# A nanobody against an AMP-binding protein from Rhodobacterales

Target, the AMP-binding protein: MAAQALAQDPDALALIDLTGAERRDISYGDLAEMVDGLARYLLTRIQPGDRVGVLLSQSPWCAAAHLAIWKLGAISVPLFKLFKRDALASRAGDAGVSFVLTDPEGAELLGDLAEAVMVDQGSLPG

Starting nanobody: QVQLQESGGGLVQPGGSLRLSCAASGDISNYNTFGWYRQSPGKQRELVATILSNGFSFHVYSVKGRFTISRENAKNAWYLQMNSLKPEDTGVYYCHAYTRRGEDSWGQGTQVTVSS

Here is the predicted structure of the unmutated complex.
Amino acid sequence: MAAQALAQDPDALALIDLTGAERRDISYGDLAEMVDGLARYLLTRIQPGDRVGVLLSQSPWCAAAHLAIWKLGAISVPLFKLFKRDALASRAGDAGVSFVLTDPEGAELLGDLAEAVMVDQGSLPG
Amino acid sequence: QVQLQESGGGLVQPGGSLRLSCAASGDISNYNTFGWYRQSPGKQRELVATILSNGFSFHVYSVKGRFTISRENAKNAWYLQMNSLKPEDTGVYYCHAYTRRGEDSWGQGTQVTVSS
Repeated sequence: MAAQALAQDPDALALIDLTGAERRDISYGDLAEMVDGLARYLLTRIQPGDRVGVLLSQSPWCAAAHLAIWKLGAISVPLFKLFKRDALASRAGDAGVSFVLTDPEGAELLGDLAEAVMVDQGSLPG
Repeated sequence: QVQLQESGGGLVQPGGSLRLSCAASGDISNYNTFGWYRQSPGKQRELVATILSNGFSFHVYSVKGRFTISRENAKNAWYLQMNSLKPEDTGVYYCHAYTRRGEDSWGQGTQVTVSS
């Protein structure tokens, strides 16, 4: 899906990110970079068929997370920040989730269950 | 063929800070993923943080709130700001760059020692 669109026009608009103070246009090339970066990280941590939780607000990272998990032959398990920690733990346990990809808000909800914390650009000095 | 050079390592007390720098020589236009890995004594090399050419980044949970990766496009450089250092952070830190085609480039490593 993303790989096929990248081969045709990597500069074409894939997503519009309105989650921050300013609009950001995300091309298929940008999305592919995000997917590859996550997949490279996950490649050494998961096996095909593994279940990986995704506890992210709707964002470019949320899309990239699902695609990266699928690219590696794993199963993405969506989790919702509206649930309390006990409900999140119960859903992750029932689904057999071994890792959770999340953001700073989700990491506070999950504590030690979070495996990676995703940030957008601009969270860094400089 | 790019070459990567780390700097900024050293000895620091627990709670202290260091800033690692990676400078790339050569043409990095095909590279889209930039990062820092570390290798603690007796352990495998592990990812610490990644920043993409589009500015998006992520860190592993163990360094959340303490380490920050950044990139300076004009200088072909990326950085790891390490705050609130712990003895567990001791190891050799390697900068890393990765092409869209899957080709890796690694620095030689810089020692970080957090003595208690």

The site centred on a hydrophobic, largely helical patch formed by target M34, G37, L38, Y41 and W61. Around it lay the target's charged R24, D30, E33 and R40, and a strand running from A116 to D120. Residues are numbered sequentially along each chain, not by an antibody scheme.

All structures and changes in binding came from computation, and none was measured. Each candidate was made from the working design, meaning the best so far, and compared with it.

## CDR2 and the hydrophobic patch

Candidate 1, F58L, came out far behind in the prediction. Binder F58, in CDR2, had rested against target G37, L38, Y41 and W61, whereas the leucine variant could not be placed reliably. Leucine is hydrophobic too, but probably could not replace a flat ring among aromatic neighbours.

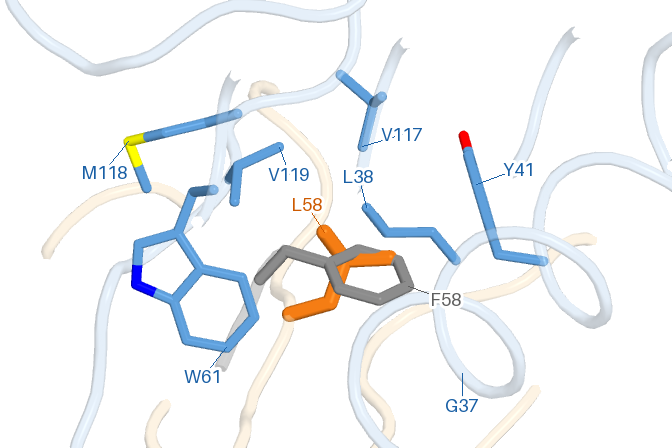
F58L beside target G37, L38, Y41 and W61, with the old side chain gray, the new one orange and target residues blue. In every panel, a dashed line is a polar contact in that particular model; only those that persist from model to model count as bonds in the text.

Candidate 2 combined G55Q and F58Y and was expected to be a much weaker binder. No dependable binding arrangement emerged. Tyrosine brought a hydroxyl to a hydrophobic site, while glutamine replaced a CDR2 glycine that had no steady target contact. Either mutation could have been responsible.

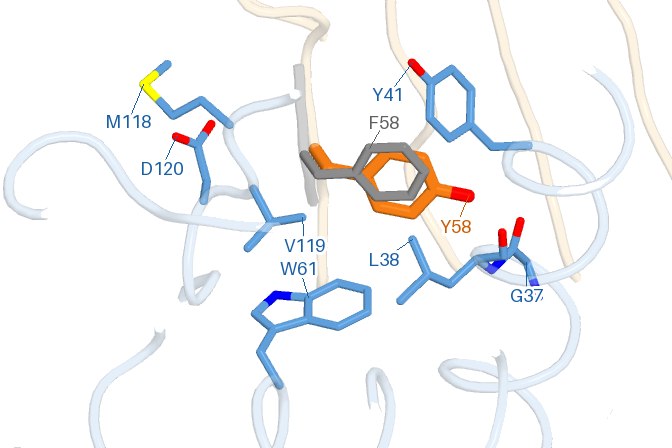
F58Y among target G37, L38, Y41 and W61.

With F58V, candidate 3, the modelled interface deteriorated sharply. The nanobody's position again became uncertain. Valine is short and branches near the backbone, so it presumably could not span the patch that the ring had covered.

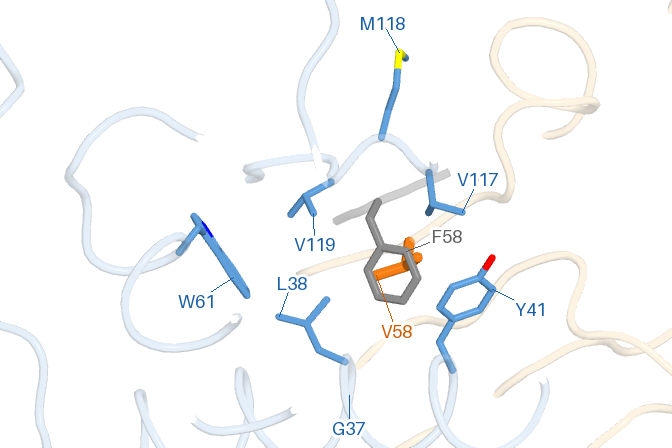
F58V with target L38, Y41, W61 and V119.

## CDR1 and the charged rim

Candidate 4, T33E, came out far ahead in the prediction. Binder T33, in CDR1, had made no steady contact, but the longer, negatively charged glutamate formed a salt bridge with target R40. This pairing probably explained the gain, despite a lost contact between binder L52 and the target's own E33. T33E entered the working design.

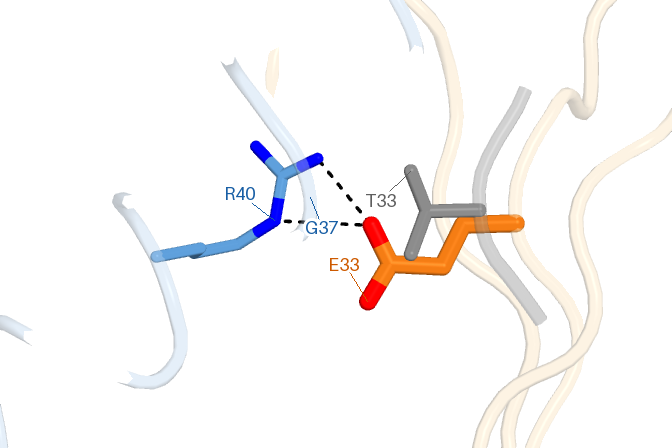
T33E with target G37 and R40.

## CDR2 between helix and strand

Candidate 5 carried F56M and S57R, and the modelled interface deteriorated greatly. In CDR2, F56 had nestled among target R24, I26, M34, P60 and W61, while binder S57 had hydrogen-bonded to target D120, partly backbone to backbone. The variant had no trustworthy pose. Losing the ring or introducing a bulky arginine might each have disturbed the fit.

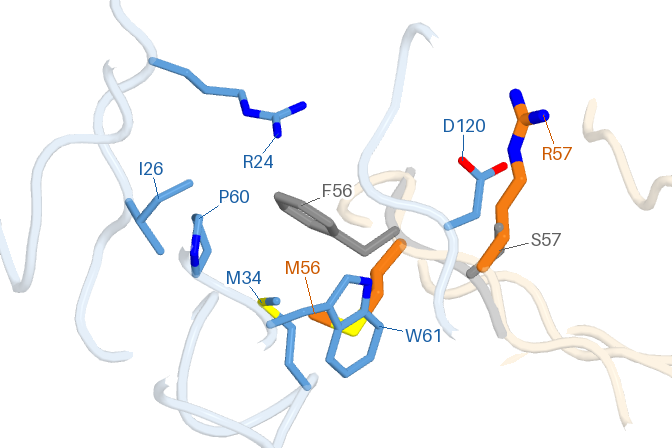
F56M and S57R, laid onto the earlier design's pose, with target R24, I26, M34, W61 and D120.

Candidate 6, F58A, was expected to be a far weaker binder. In the working design, F58 also reached target V119. Cutting it back to a methyl group left no reliable placement, probably because most of its packing surface was gone.

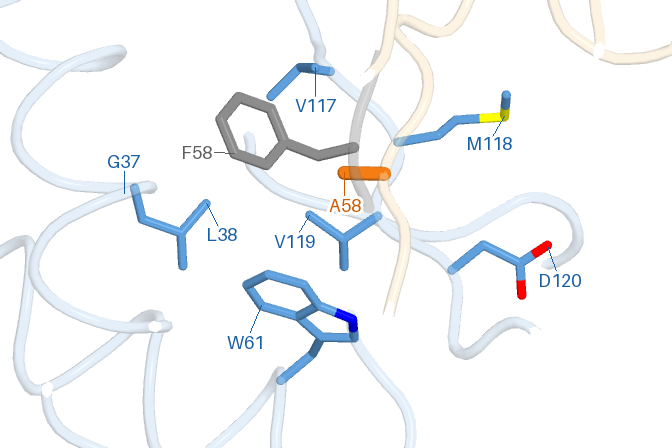
F58A near target G37, L38, W61 and V119.

## CDR1 at the edge of the site

Candidate 7 paired N32S with F34Y, both in CDR1, and the modelled interface improved. Binder S32 touched target E33 as the asparagine had, and binder position 34 still made no steady contact. Elsewhere, binder L52, F56 and F58 gained contacts with target W61, Q121 and V117, respectively, while binder S57 lost a hydrogen bond to target D120 but kept their backbone pairing. An indirect adjustment of CDR2 was plausible, though neither mutation could be credited alone. Both were carried forward.

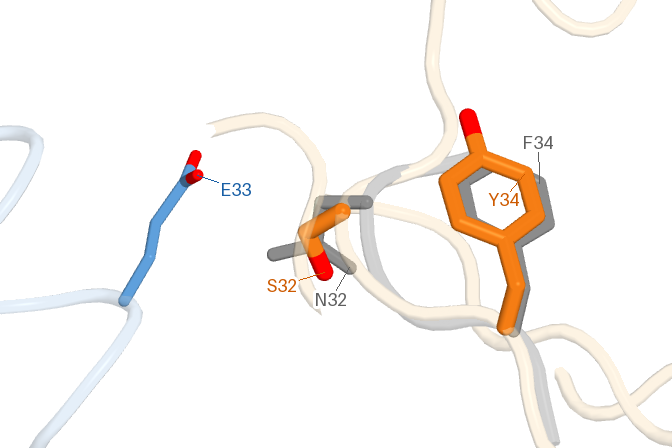
N32S and F34Y with target E33.

## The CDR2 turn and its flanks

Candidate 8, F56I, fell far behind in the prediction. The ring had lain between target R24, I26, M34, P60, W61 and Q121, and with isoleucine no convincing complex emerged. Hydrophobicity alone seemed insufficient for this pocket, suggesting that shape mattered too.

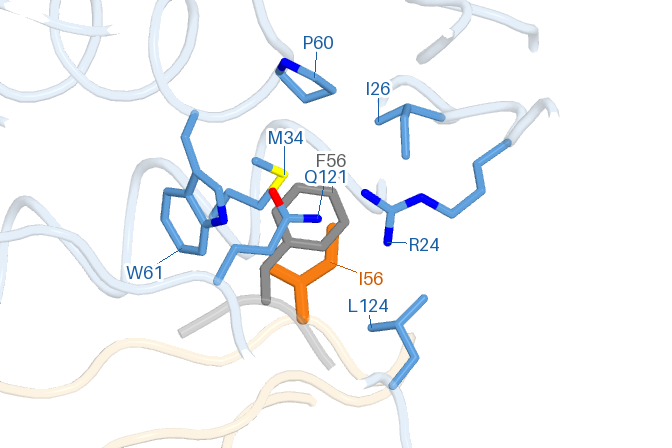
F56I amid target R24, I26, M34, P60, W61 and Q121.

Candidate 9, with S32G and S57P, was expected to be a much weaker binder. Binder S32 had touched target E33, and the backbone of binder S57 had hydrogen-bonded to target W61 and D120. The variant could not be positioned with confidence. Proline lacks an amide hydrogen and may have broken the backbone pairing, although glycine could also have loosened CDR1.

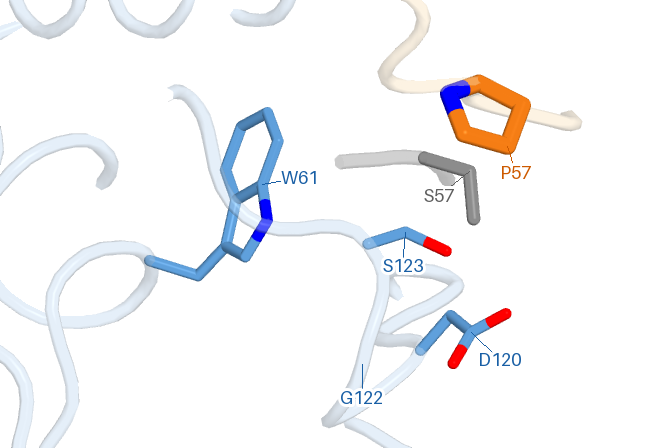
S57P beside target W61, D120, G122 and S123.

In candidate 10, F58I made the modelled interface deteriorate severely. Isoleucine still touched target L38 and W61 but no longer reached G37, Y41, V117 or V119. Binder S57 lost its backbone bond to target W61, and the binder's framework residue Y61 traded packing against target M118 for G111 and A116. The smaller side chain apparently filled only part of the ring's space.

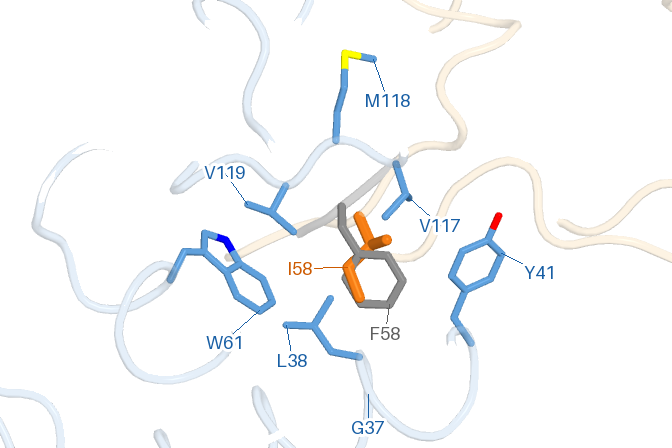
F58I with target G37, L38, Y41, W61, V117 and V119.

Candidate 11 brought together L52I and G55R in CDR2 and came out far behind in the prediction. Binder I52 kept leucine's contacts with target M34 and W61 and added G37 and L38. Where glycine had only grazed the surface, binder R55 formed a salt bridge with target D30 and a hydrogen bond to the backbone of target D25. However, the nanobody shifted: its F56 left target P60 and Q121, and its S57 lost the bond to target W61. The new contacts apparently did not repay that displacement.

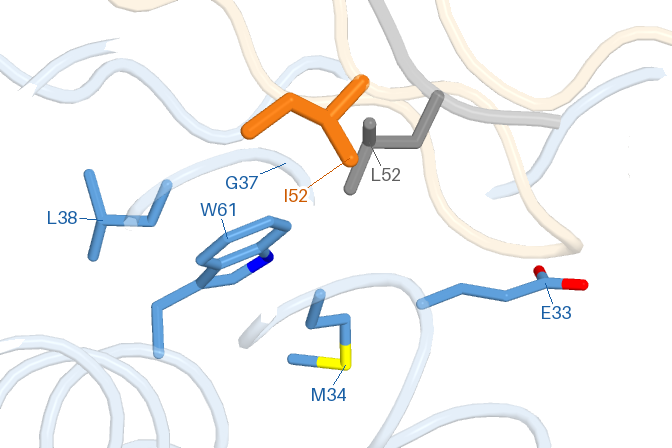
L52I alongside target M34, G37, L38 and W61.

Candidate 12, G55P with F58M, was expected to be a weaker binder. Proline lay against target M34, while methionine touched target W61, V119 and D120, giving up G37, L38, Y41 and V117. In the altered pose, binder L52 slid from target M34 to G37 and L38, and binder S32 and S53 both let go of target E33. The contacts did not explain why this setback was milder than the others involving these positions.

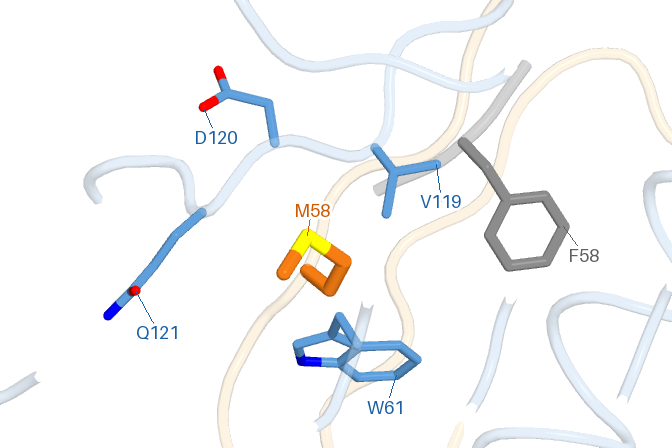
F58M with target W61, V119, D120 and Q121, the old binder laid onto the new pose.

With G55M alone, candidate 13, the modelled interface deteriorated greatly. Glycine had just brushed target R24 and the Q121 to S123 loop, and methionine engaged target R24 only through a backbone hydrogen bond. The nanobody moved, separating its S57 backbone from target D120 and its F58 from target G37 and V117. Glycine's small size or backbone freedom probably let these neighbours settle into place.

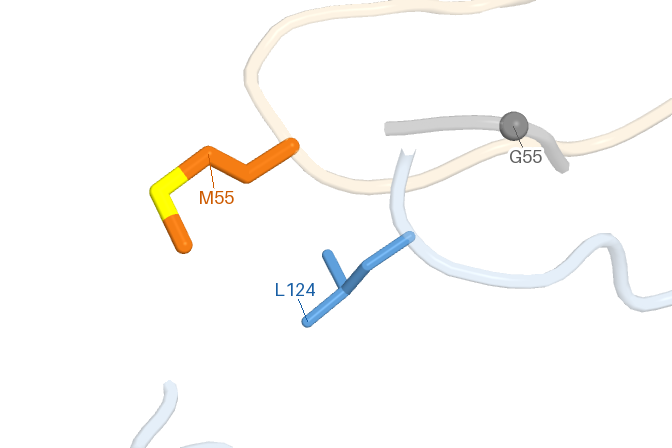
G55M near target L124, the old binder laid onto the new pose.

## The pocket beside target R24

Candidate 14 joined S53V to F56S and came out far behind in the prediction. Valine could not reproduce the hydrogen bond from binder S53, in CDR2, to target E33, and serine offered little to fill the ring's pocket. The pose was left uncertain, and the two effects could not be separated.

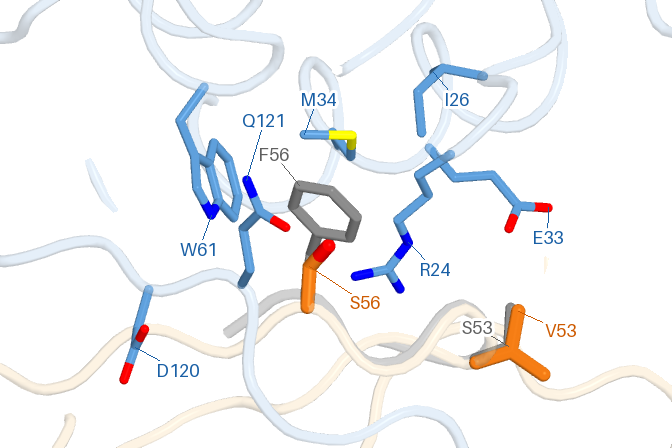
F56S and S53V, laid onto the earlier design's pose, with target R24, I26, E33, M34 and W61.

Candidate 15, carrying Y34F and F56W, was expected to be a far weaker binder. Tryptophan touched the same target residues as phenylalanine, and binder position 34 remained without a steady partner. Binder G55 even gained a backbone bond with target G122, and binder Y61 packed against target A116. These contacts did not explain the loss, which might have reflected strain from the larger ring, the reversal of F34Y, or both.

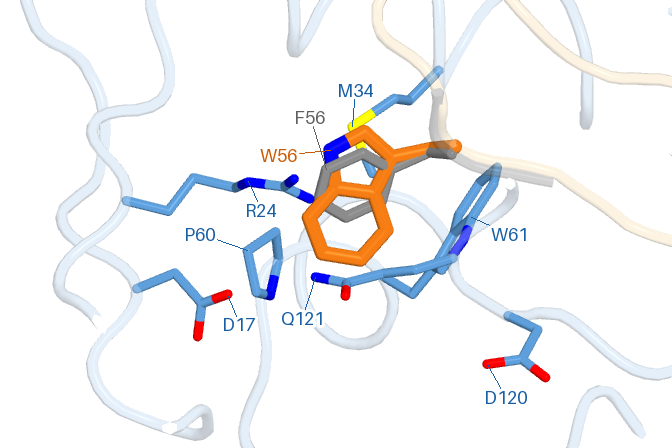
F56W among target R24, M34, P60, W61 and Q121.

Candidate 16 introduced F56E, and the modelled interface deteriorated sharply. Glutamate formed a salt bridge with target R24, hydrogen-bonded to target W61 and still touched M34, but lost target I26, P60 and Q121. Binder G55 and Y61 gained the same contacts as in candidate 15, while binder S57 lost its backbone bond to target W61. The salt bridge probably could not offset reduced packing and the cost of placing a charge in a largely hydrophobic pocket.

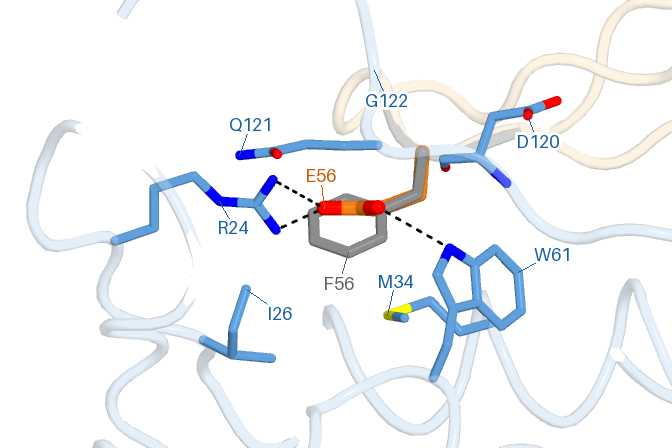
F56E with target R24, I26, M34, W61 and Q121.

## The interface as a whole

The best design was candidate 7, which carried N32S, T33E and F34Y and came out far ahead of the starting nanobody in the prediction.

Its sequence: QVQLQESGGGLVQPGGSLRLSCAASGDISNYSEYGWYRQSPGKQRELVATILSNGFSFHVYSVKGRFTISRENAKNAWYLQMNSLKPEDTGVYYCHAYTRRGEDSWGQGTQVTVSS

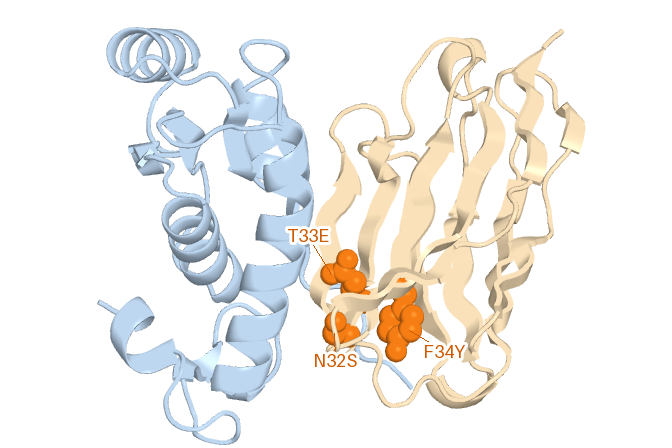
The final complex, with the target pale blue, the binder pale orange and side chains that differ from the start as orange spheres.

The predictions favored an unchanged CDR2 at the core, with phenylalanine at binder positions 56 and 58 packing around target W61, supported by binder L52. They also favored glycine at binder position 55. In the best model, the backbones of binder S57, H59 and Y61 paired with target D120, M118 and A116 along the strand.

At the rim, the predictions favored complementary charge, most clearly a glutamate at binder position 33 facing target R40. Binder R100 and K64 paired with target E33 and E108, though neither was varied, and binder S53 offered a hydroxyl to target E33. Binder S32 and Y34 were favored as a pair.

The changes to avoid, on these predictions, were aliphatic replacements for either phenylalanine, a negative charge at binder position 56, and a side chain at position 55. Extra contacts, even salt bridges, brought no predicted benefit when they came at the expense of the aromatic packing and backbone hydrogen bonds of CDR2.